The target is a DUF3303 domain-containing protein from Clostridia.

Target sequence: MLFLAKVRIDEKKIVELGKKLETGELDKSNIQMTHCLKDDPAVGISIWEVEDSEIFEEKFAPFKEYYEEIYEISPVVLPEESMKMLMNKI

Starting nanobody sequence: QVQLVESGGGLVQPGGSLRLSCAASGFTFSSRDMSWVRQAPGEGFEWVSSIDSGGDIYDGDSAKGRFTTSRDDAKNTLYLQMSNLQPEDTGVYYCATVNYDSNFWFDFSWGQGTQVTVSS

Backbone model:
């Protein structure tokens, strides 16, 4: 499953975050890509790939400490899957 | 294998000066943006300054007018020249660089830090 997460990093914790990513204490392996807002670069939009929503919550939970705000968490699909879902409504 | 080693910290009197160095290895230093970040005792982290691969400098409020960031790409070394130091500048100073091939923003490599203490 894919999840979209739009979050704001707590800039006061970026050194601790970076060290935990470097040691592997925080596991970023389920994050496929991240883009940041041009006008507010502390805000990122990431795609997570996990088996299901329970695994998503498990993998995402340790990151919450490093987020000042969570704007959106949404399950998402690739364009091909979206097309198939829309076609099946017909 | 990014390695960053800070040095040049120490005890200095108010109004004094220090020059911090960060020795870099394990990457192409000349192509990377570099930053100084500090942490005061019991406080959060504060961005001090950055210098991009083109040599353009981006200072935080604490650095403006007092600190000068530079780089020597031939020596793979980042510098912070600090002047007119005050007790509120006391803290651990870290050298950092962004891992641009990361799937996550704020994926930095960090040094171990060097202690700066400003006290009479």
């Amino acid at each position: 499953m894919l999840f979209l997460a739009k979050v704001r990093i707590d800039e006061k914790k970026i050194v601790e975050l970076g060290k935990k990513l470097e040691t592997g204490e925080l596991d970023k392996s389920n994050i496929q890509m991240t883009h940041c807002l041009k006008d507010d670069p502390a805000v990122g939009i990431s795609i997570w790939e996990v088996e299901d929503s329970e695994i998503f919550e498990e993998k995402f939970a340790p990151f919450k400490e490093y987020y000042e705000e969570i704007y959106e968490i949404s399950p998402v699909v690739l364009p091909e899957e979206s097309m198939k879902m829309l076609m099946n409504k017909i | 294998q990014v390695q960053l080693v800070e040095s040049g910290g120490g005890l200095v009197q108010p109004g004094g000066s220090l020059r911090l160095s960060c020795a870099a290895s394990g990457f192409t230093f000349s192509s990377r943006d570099m930053s100084w970040v500090r942490q005061a005792p019991g406080e959060g982290f504060e961005w001090v300054s950055s210098i991009d691969s083109g040599g353009d400098i981006y200072d935080g409020d604490s650095a403006k007018g007092r600190f000068t960031t530079s780089r020597d790409d031939a020596k793979n070394t980042l510098y912070l020249q600090m002047s007119n130091l005050q007790p509120e500048d006391t803290g651990v100073y870290y050298c950092a660089t962004v891992n641009y091939d990361s799937n996550f923003w704020f994926d930095f490599s960090w040094g171990q830090g060097t202690q700066v203490t400003v006290s009479s």

All structures and effects described here come from a structure prediction model, not from measurement, and may not reflect real binding.

## Round 1: positions 105 and 107

In the nanobody's CDR3 loop, Trp105→Ser with Asp107→Leu is predicted to be deleterious. The swaps remove a large aromatic ring and a negative charge, but neither design is placed reliably on the target, so contacts cannot explain the decline. The starting design remains the reference, the best so far, on which the next round builds.

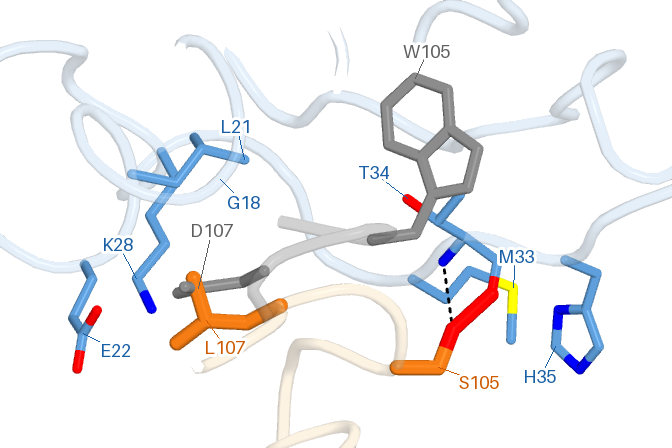
Trp105→Ser and Asp107→Leu near the target's Leu21, Lys28 and Thr34, with the old binder laid onto the new pose (old side chains gray, new ones orange, target residues blue). Throughout, dashed lines are the polar contacts of just the one model drawn; the description keeps to bonds found in a majority of the models.

## Round 2: position 103

Asn103→Phe, also in CDR3, is predicted to be neutral. Replacing a small amide with a hydrophobic ring leaves the binding mode as uncertain as before, and the reference is unchanged.

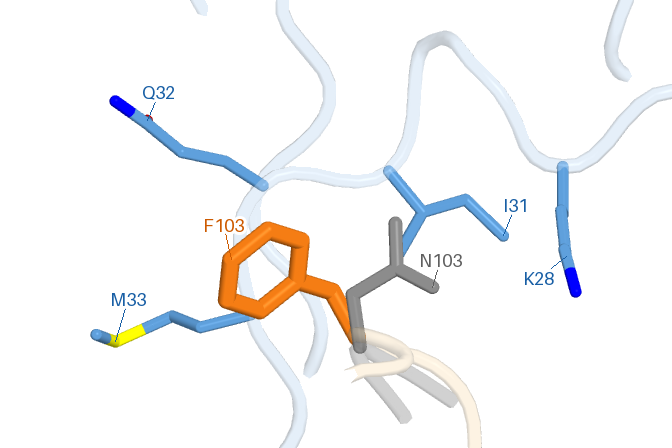
Asn103→Phe with the target's Lys28, Ile31, Gln32 and Met33.

## Round 3: positions 103 and 105

Together, Asn103→Arg and Trp105→Phe are predicted to be advantageous. A well-defined complex now emerges. Arg103 lies against the target's Ile31 and Gln32 and hydrogen-bonds through its backbone to Thr34, including a backbone-to-backbone link. Phe105 settles among the target's Val7, Ile9, Thr34, Cys36, Val43 and Gly44.

This largely nonpolar strand surface may accommodate a phenyl ring more easily than tryptophan's bulkier indole, though the swaps' contributions cannot be separated. Both enter the reference.

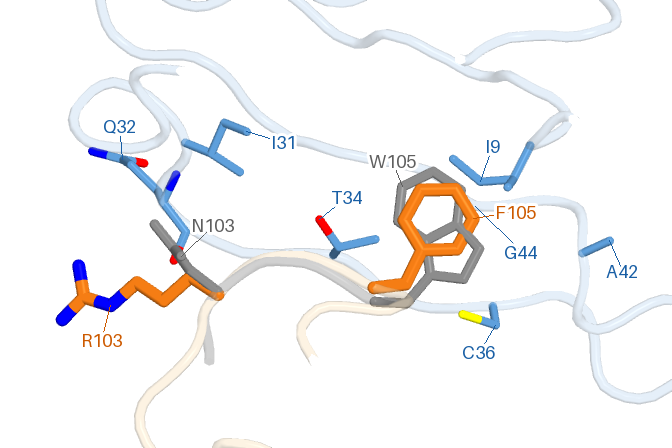
Asn103→Arg and Trp105→Phe with the target's Ile9, Ile31, Thr34 and Cys36.

## Round 4: positions 103 and 106

Arg103→Lys combined with Phe106→Ile is predicted to be damaging. In the reference, Arg103 links to the target's Thr34 while Phe106 rests on Ile9, Ile14 and Ala42. The variant has no dependable placement. Although the swaps preserve charge and hydrophobicity respectively, each changes shape, and either could be responsible. Neither is kept.

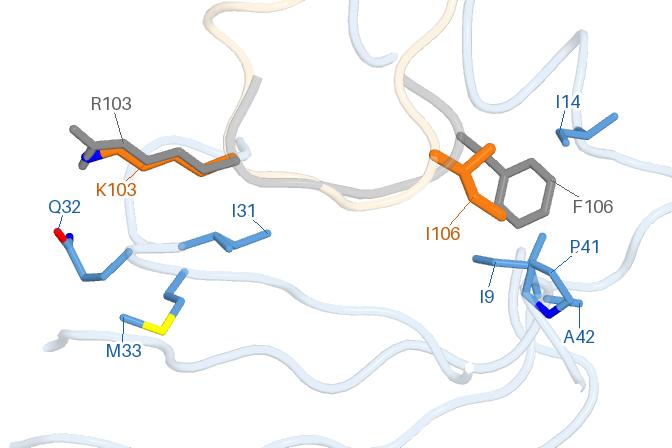
Arg103→Lys and Phe106→Ile with the target's Ile9, Ile14, Ile31 and Ala42.

## Round 5: positions 104 and 107

The pair Phe104→Tyr and Asp107→Tyr is predicted to be strongly deleterious. The reference's Phe104 nestles against the target's Leu17, Ile31, Phe63 and Tyr67, while Asp107 touches Leu21 and forms a salt bridge with Lys28. Tyrosine cannot supply that charge, which may be why the complex becomes uncertain, but this round cannot exclude an effect at 104. The reference stands.

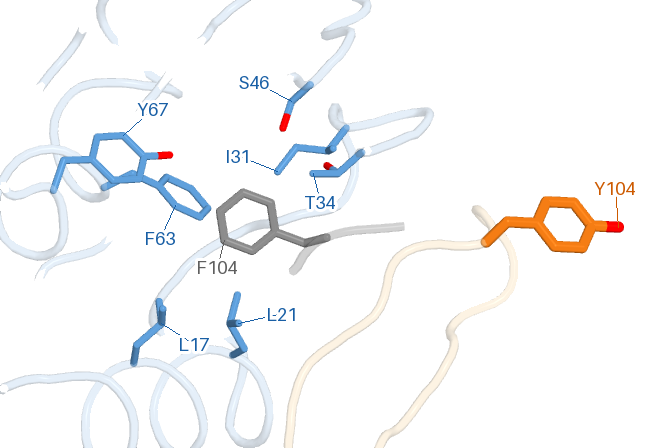
Phe104→Tyr near the target's Leu17, Ile31, Phe63 and Tyr67, with the variant laid onto the earlier design's pose.

## Round 6: positions 57 and 98

Ile57→Thr in CDR2 and Val98→Ile in CDR3 are jointly predicted to be beneficial. Neither position touches the target consistently before or after, so contacts do not account for the gain. An indirect effect on loop shape is conceivable. Both swaps are carried forward.

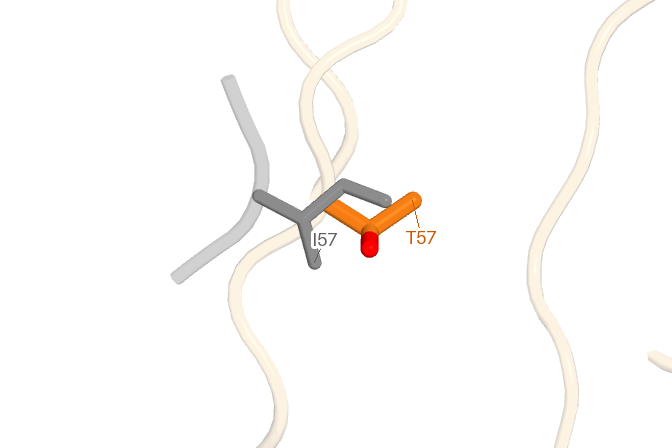
Ile57→Thr, with no target residue close enough to be drawn.

## Round 7: position 107

On its own, Asp107→Ala is predicted to be severely damaging. Alanine lacks the carboxylate that pairs with the target's Lys28 and offers less surface to Leu21, and the model can no longer position the nanobody with confidence. This single swap suggests that the aspartate helps anchor the loop, and the reference retains it.

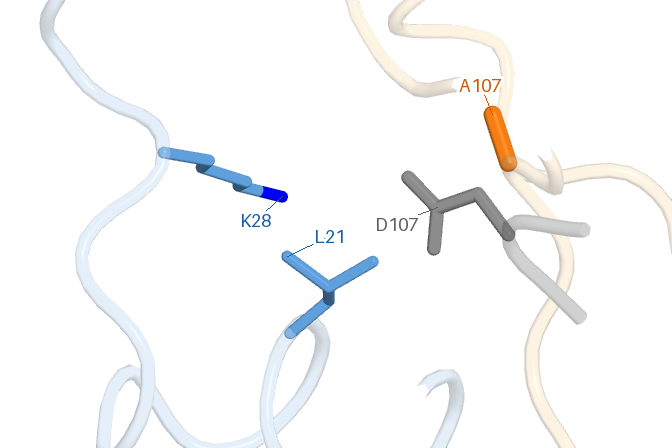
Asp107→Ala with the target's Leu21 and Lys28.

## Round 8: position 107

For Asp107→Glu, the predicted effect is strongly deleterious. Glutamate keeps the negative charge but adds a methylene group, and the well-defined complex disappears. Charge alone is apparently insufficient: aspartate's shorter reach may be what lets it sit beside the target's Leu21 while meeting Lys28. Asp107 stays.

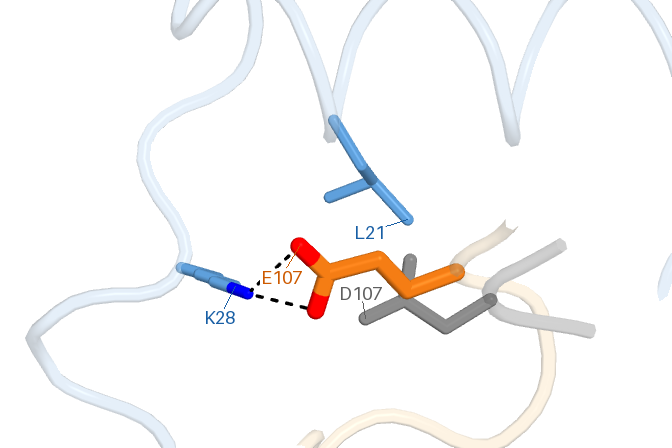
Asp107→Glu with the target's Leu21 and Lys28.

## Round 9: position 103

Arg103→Pro is predicted to be advantageous. Proline preserves arginine's contact with the target's Ile31 and its backbone hydrogen bond to Thr34. It also touches Lys28 and restores the backbone-to-backbone link with Thr34, which the current reference lacks. Nearby, the nanobody's Phe104 loses contact with Leu17, and Phe105 with Ala42.

Arginine's charge is evidently dispensable. Proline's ring restricts the backbone and may hold its carbonyl in a good orientation for hydrogen bonding. This variant becomes the reference.

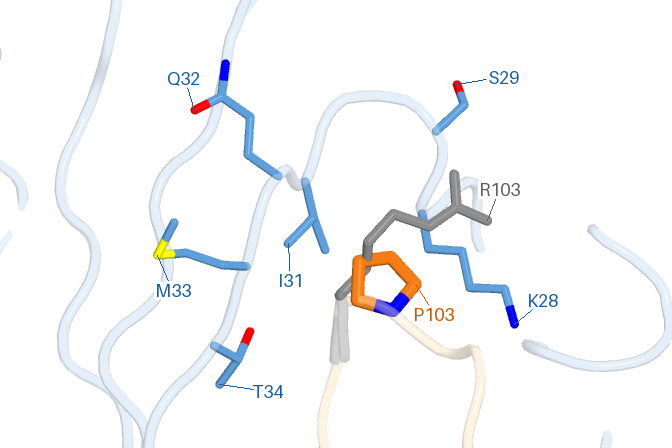
Arg103→Pro with the target's Lys28, Ile31 and Thr34.

## Round 10: positions 104 and 108

Making Phe104→Tyr alongside Phe108→Met is predicted to be beneficial. Tyr104 keeps the ring's contacts with the target's Leu21, Ile31 and Phe63, gives up Ile9, and now hydrogen-bonds to Tyr67. Met108, like the phenylalanine before it, only grazes the target's Gly18. The nanobody's Phe106 also gains contact with Leu17.

A ring tipped with a hydroxyl plausibly suits this hydrophobic patch with its polar partner, though Met108 may contribute too. The result also points toward position 107 as the problem in round 5. Both swaps join the reference.

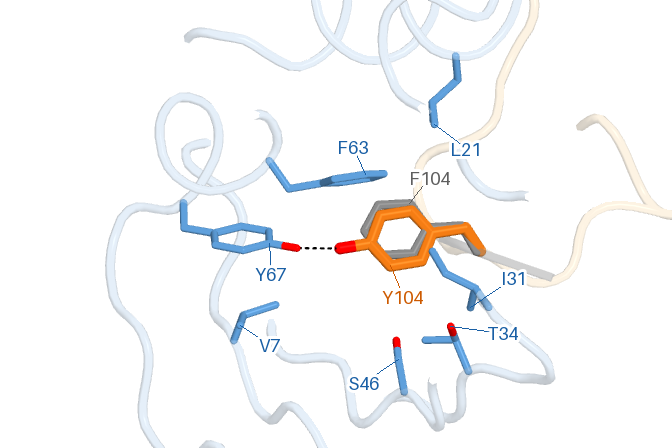
Phe104→Tyr with the target's Leu21, Ile31, Phe63 and Tyr67.

## Round 11: positions 103 and 106

Pro103→Val with Phe106→Thr is predicted to be highly damaging. Valine lifts proline's constraint on the backbone next to the target's Thr34. Threonine is much smaller and more polar than the ring that covers Ile9, Ile14, Leu17 and Ala42. Either change could explain why no reliable complex forms in the model, and both are discarded.

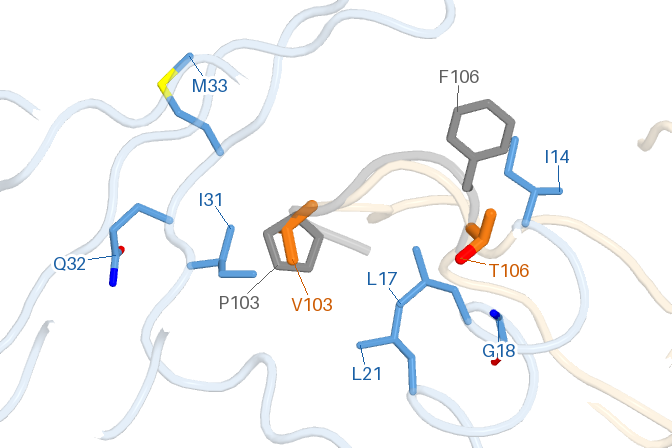
Pro103→Val and Phe106→Thr with the target's Ile14, Leu17 and Ile31.

## Round 12: positions 106 and 107

A strongly deleterious effect is predicted for Phe106→Lys plus Asp107→Asn. Lysine brings a charge to the position facing the target's nonpolar Ile9, Ile14 and Leu17. Asparagine resembles aspartate in size but cannot form a salt bridge with Lys28. The nanobody's placement becomes uncertain, possibly for both reasons, and the reference is unchanged.

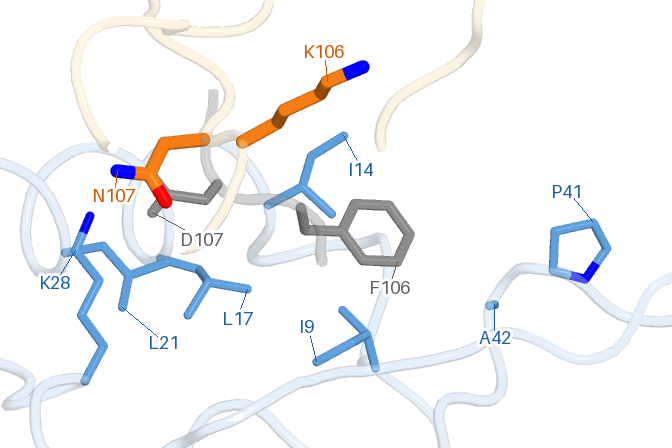
Phe106→Lys and Asp107→Asn near the target's Ile9, Ile14, Leu17 and Lys28, with the variant laid onto the earlier design's pose.

## Round 13: positions 103 and 105

Pro103→Phe and Phe105→Ser together are predicted to be severely damaging. Serine is probably too small and polar to replace the ring lying among the target's Val7, Ile9, Cys36 and Val43, while phenylalanine at 103 trades rigidity for bulk beside Ile31. No clear binding mode remains, the blame cannot be divided, and neither swap is adopted.

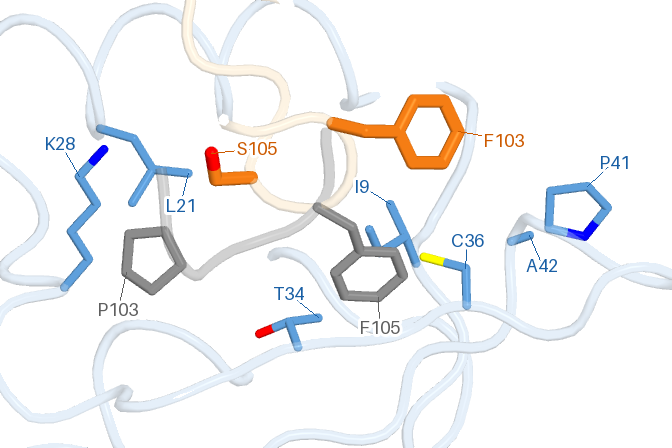
Pro103→Phe and Phe105→Ser with the target's Ile9, Lys28, Thr34 and Cys36.

## Round 14: positions 102 and 104

The combination of Ser102→Trp and Tyr104→Gln is predicted to be highly deleterious. Ser102, in CDR3, only brushes the target's Lys28, and tryptophan might crowd that spot. Glutamine can hydrogen-bond but lacks the aromatic face that Tyr104 presents to Leu21, Ile31 and Phe63. The variant cannot be placed reliably, so the reference holds.

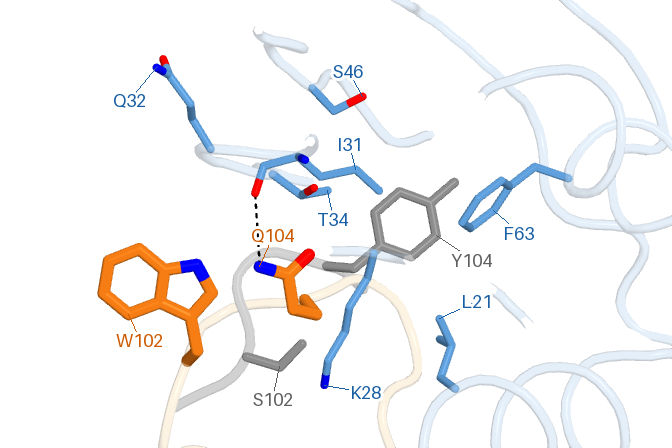
Ser102→Trp and Tyr104→Gln with the target's Leu21, Lys28, Ile31 and Phe63.

## Round 15: positions 104 and 107

Tyr104→Phe paired with Asp107→Glu is predicted to be strongly damaging. Phenylalanine drops the hydroxyl that bonds to the target's Tyr67, glutamate lengthens the partner of Lys28, and the interface loses its definition. Glutamate is the likelier cause, since it has this effect alone in round 8, whereas earlier references form a clear complex with Phe104. Neither swap is retained.

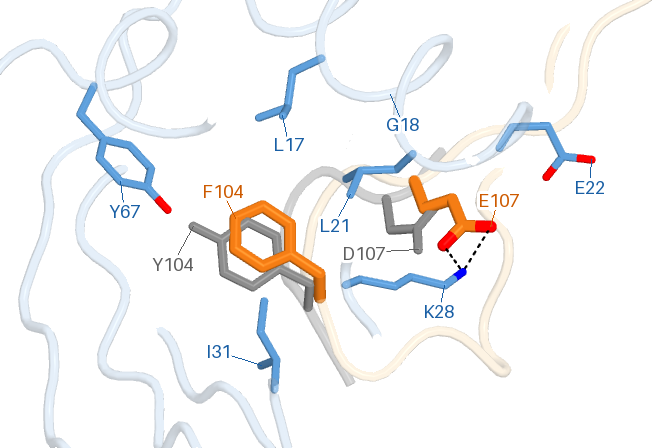
Tyr104→Phe and Asp107→Glu with the target's Leu21, Lys28, Ile31 and Tyr67.

## Round 16: position 106

By itself, Phe106→Met is predicted to be severely deleterious. Methionine is hydrophobic and fairly large, yet the nanobody no longer settles into a dependable position. The target's Ile9, Ile14, Leu17 and Ala42 seem to call for a flat, rigid ring, consistent with the declines in rounds that put isoleucine, threonine or lysine here. Phe106 stays.

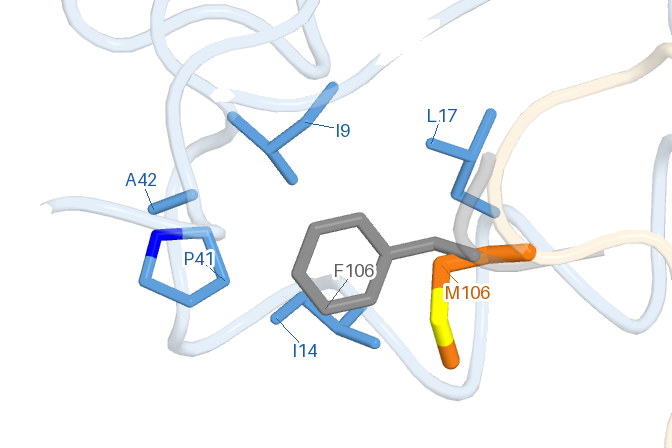
Phe106→Met with the target's Ile9, Ile14, Leu17 and Ala42.

## Round 17: positions 103 and 104

Pro103→Leu with Tyr104→Glu is predicted to be highly damaging. Leucine loosens the backbone that bonds to the target's Thr34, and glutamate puts a charge where an aromatic ring meets Leu21, Ile31 and Phe63. Either could underlie the loss of a well-defined complex, and the reference keeps Pro103 and Tyr104.

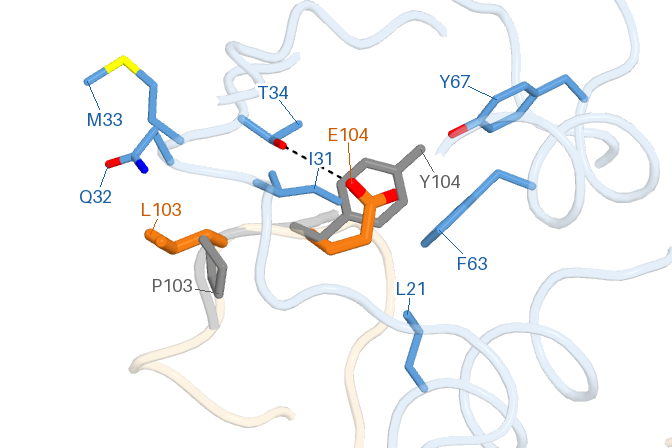
Pro103→Leu and Tyr104→Glu with the target's Ile31, Thr34, Phe63 and Tyr67.

## The resulting design and what the target favors

The best design overall is the reference from round 10, which carries Ile57→Thr, Val98→Ile, Asn103→Pro, Phe104→Tyr, Trp105→Phe and Phe108→Met. It is predicted to be far better than the start, with a confidently modelled interface.

Final sequence: QVQLVESGGGLVQPGGSLRLSCAASGFTFSSRDMSWVRQAPGEGFEWVSSIDSGGDTYDGDSAKGRFTTSRDDAKNTLYLQMSNLQPEDTGVYYCATINYDSPYFFDMSWGQGTQVTVSS

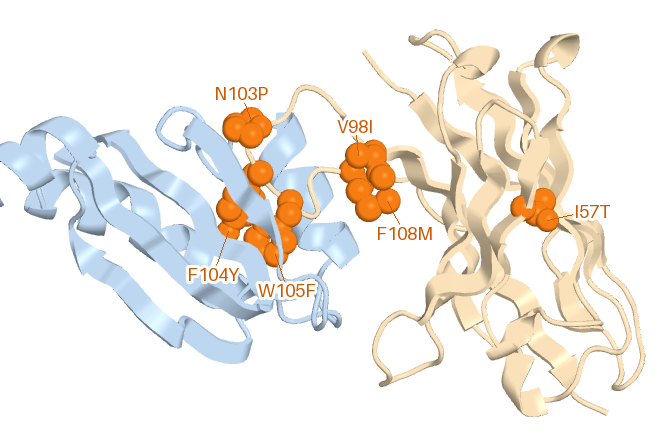
The whole final complex, with the target pale blue, the binder pale orange and side chains that differ from the start shown as orange spheres.

The predictions favor a binder that lays CDR3 positions 103 to 107 across a mostly hydrophobic surface formed by the target's strands and helices. Position 103 does best as proline, with its backbone bonded to the target's Thr34. Position 104 suits an aromatic ring against Leu21, Ile31 and Phe63, with tyrosine also bonding to Tyr67. Phenylalanine is favored at 105, over the strand residues around Val7 and Cys36, and at 106, against Ile9, Ile14, Leu17 and Ala42. Position 107 calls for aspartate to pair with Lys28.

The nanobody's framework residues Phe45, Tyr94 and Trp110 add aromatic contacts around the target's Val15, although no round tests them.

The predictions argue against replacing the rings at 104 to 106 with small, flexible or charged side chains, though most of that evidence comes from paired swaps. The clearest warnings come from single swaps: avoid removing or lengthening the carboxylate side chain at 107, and do not assume that another hydrophobic residue can stand in for Phe106.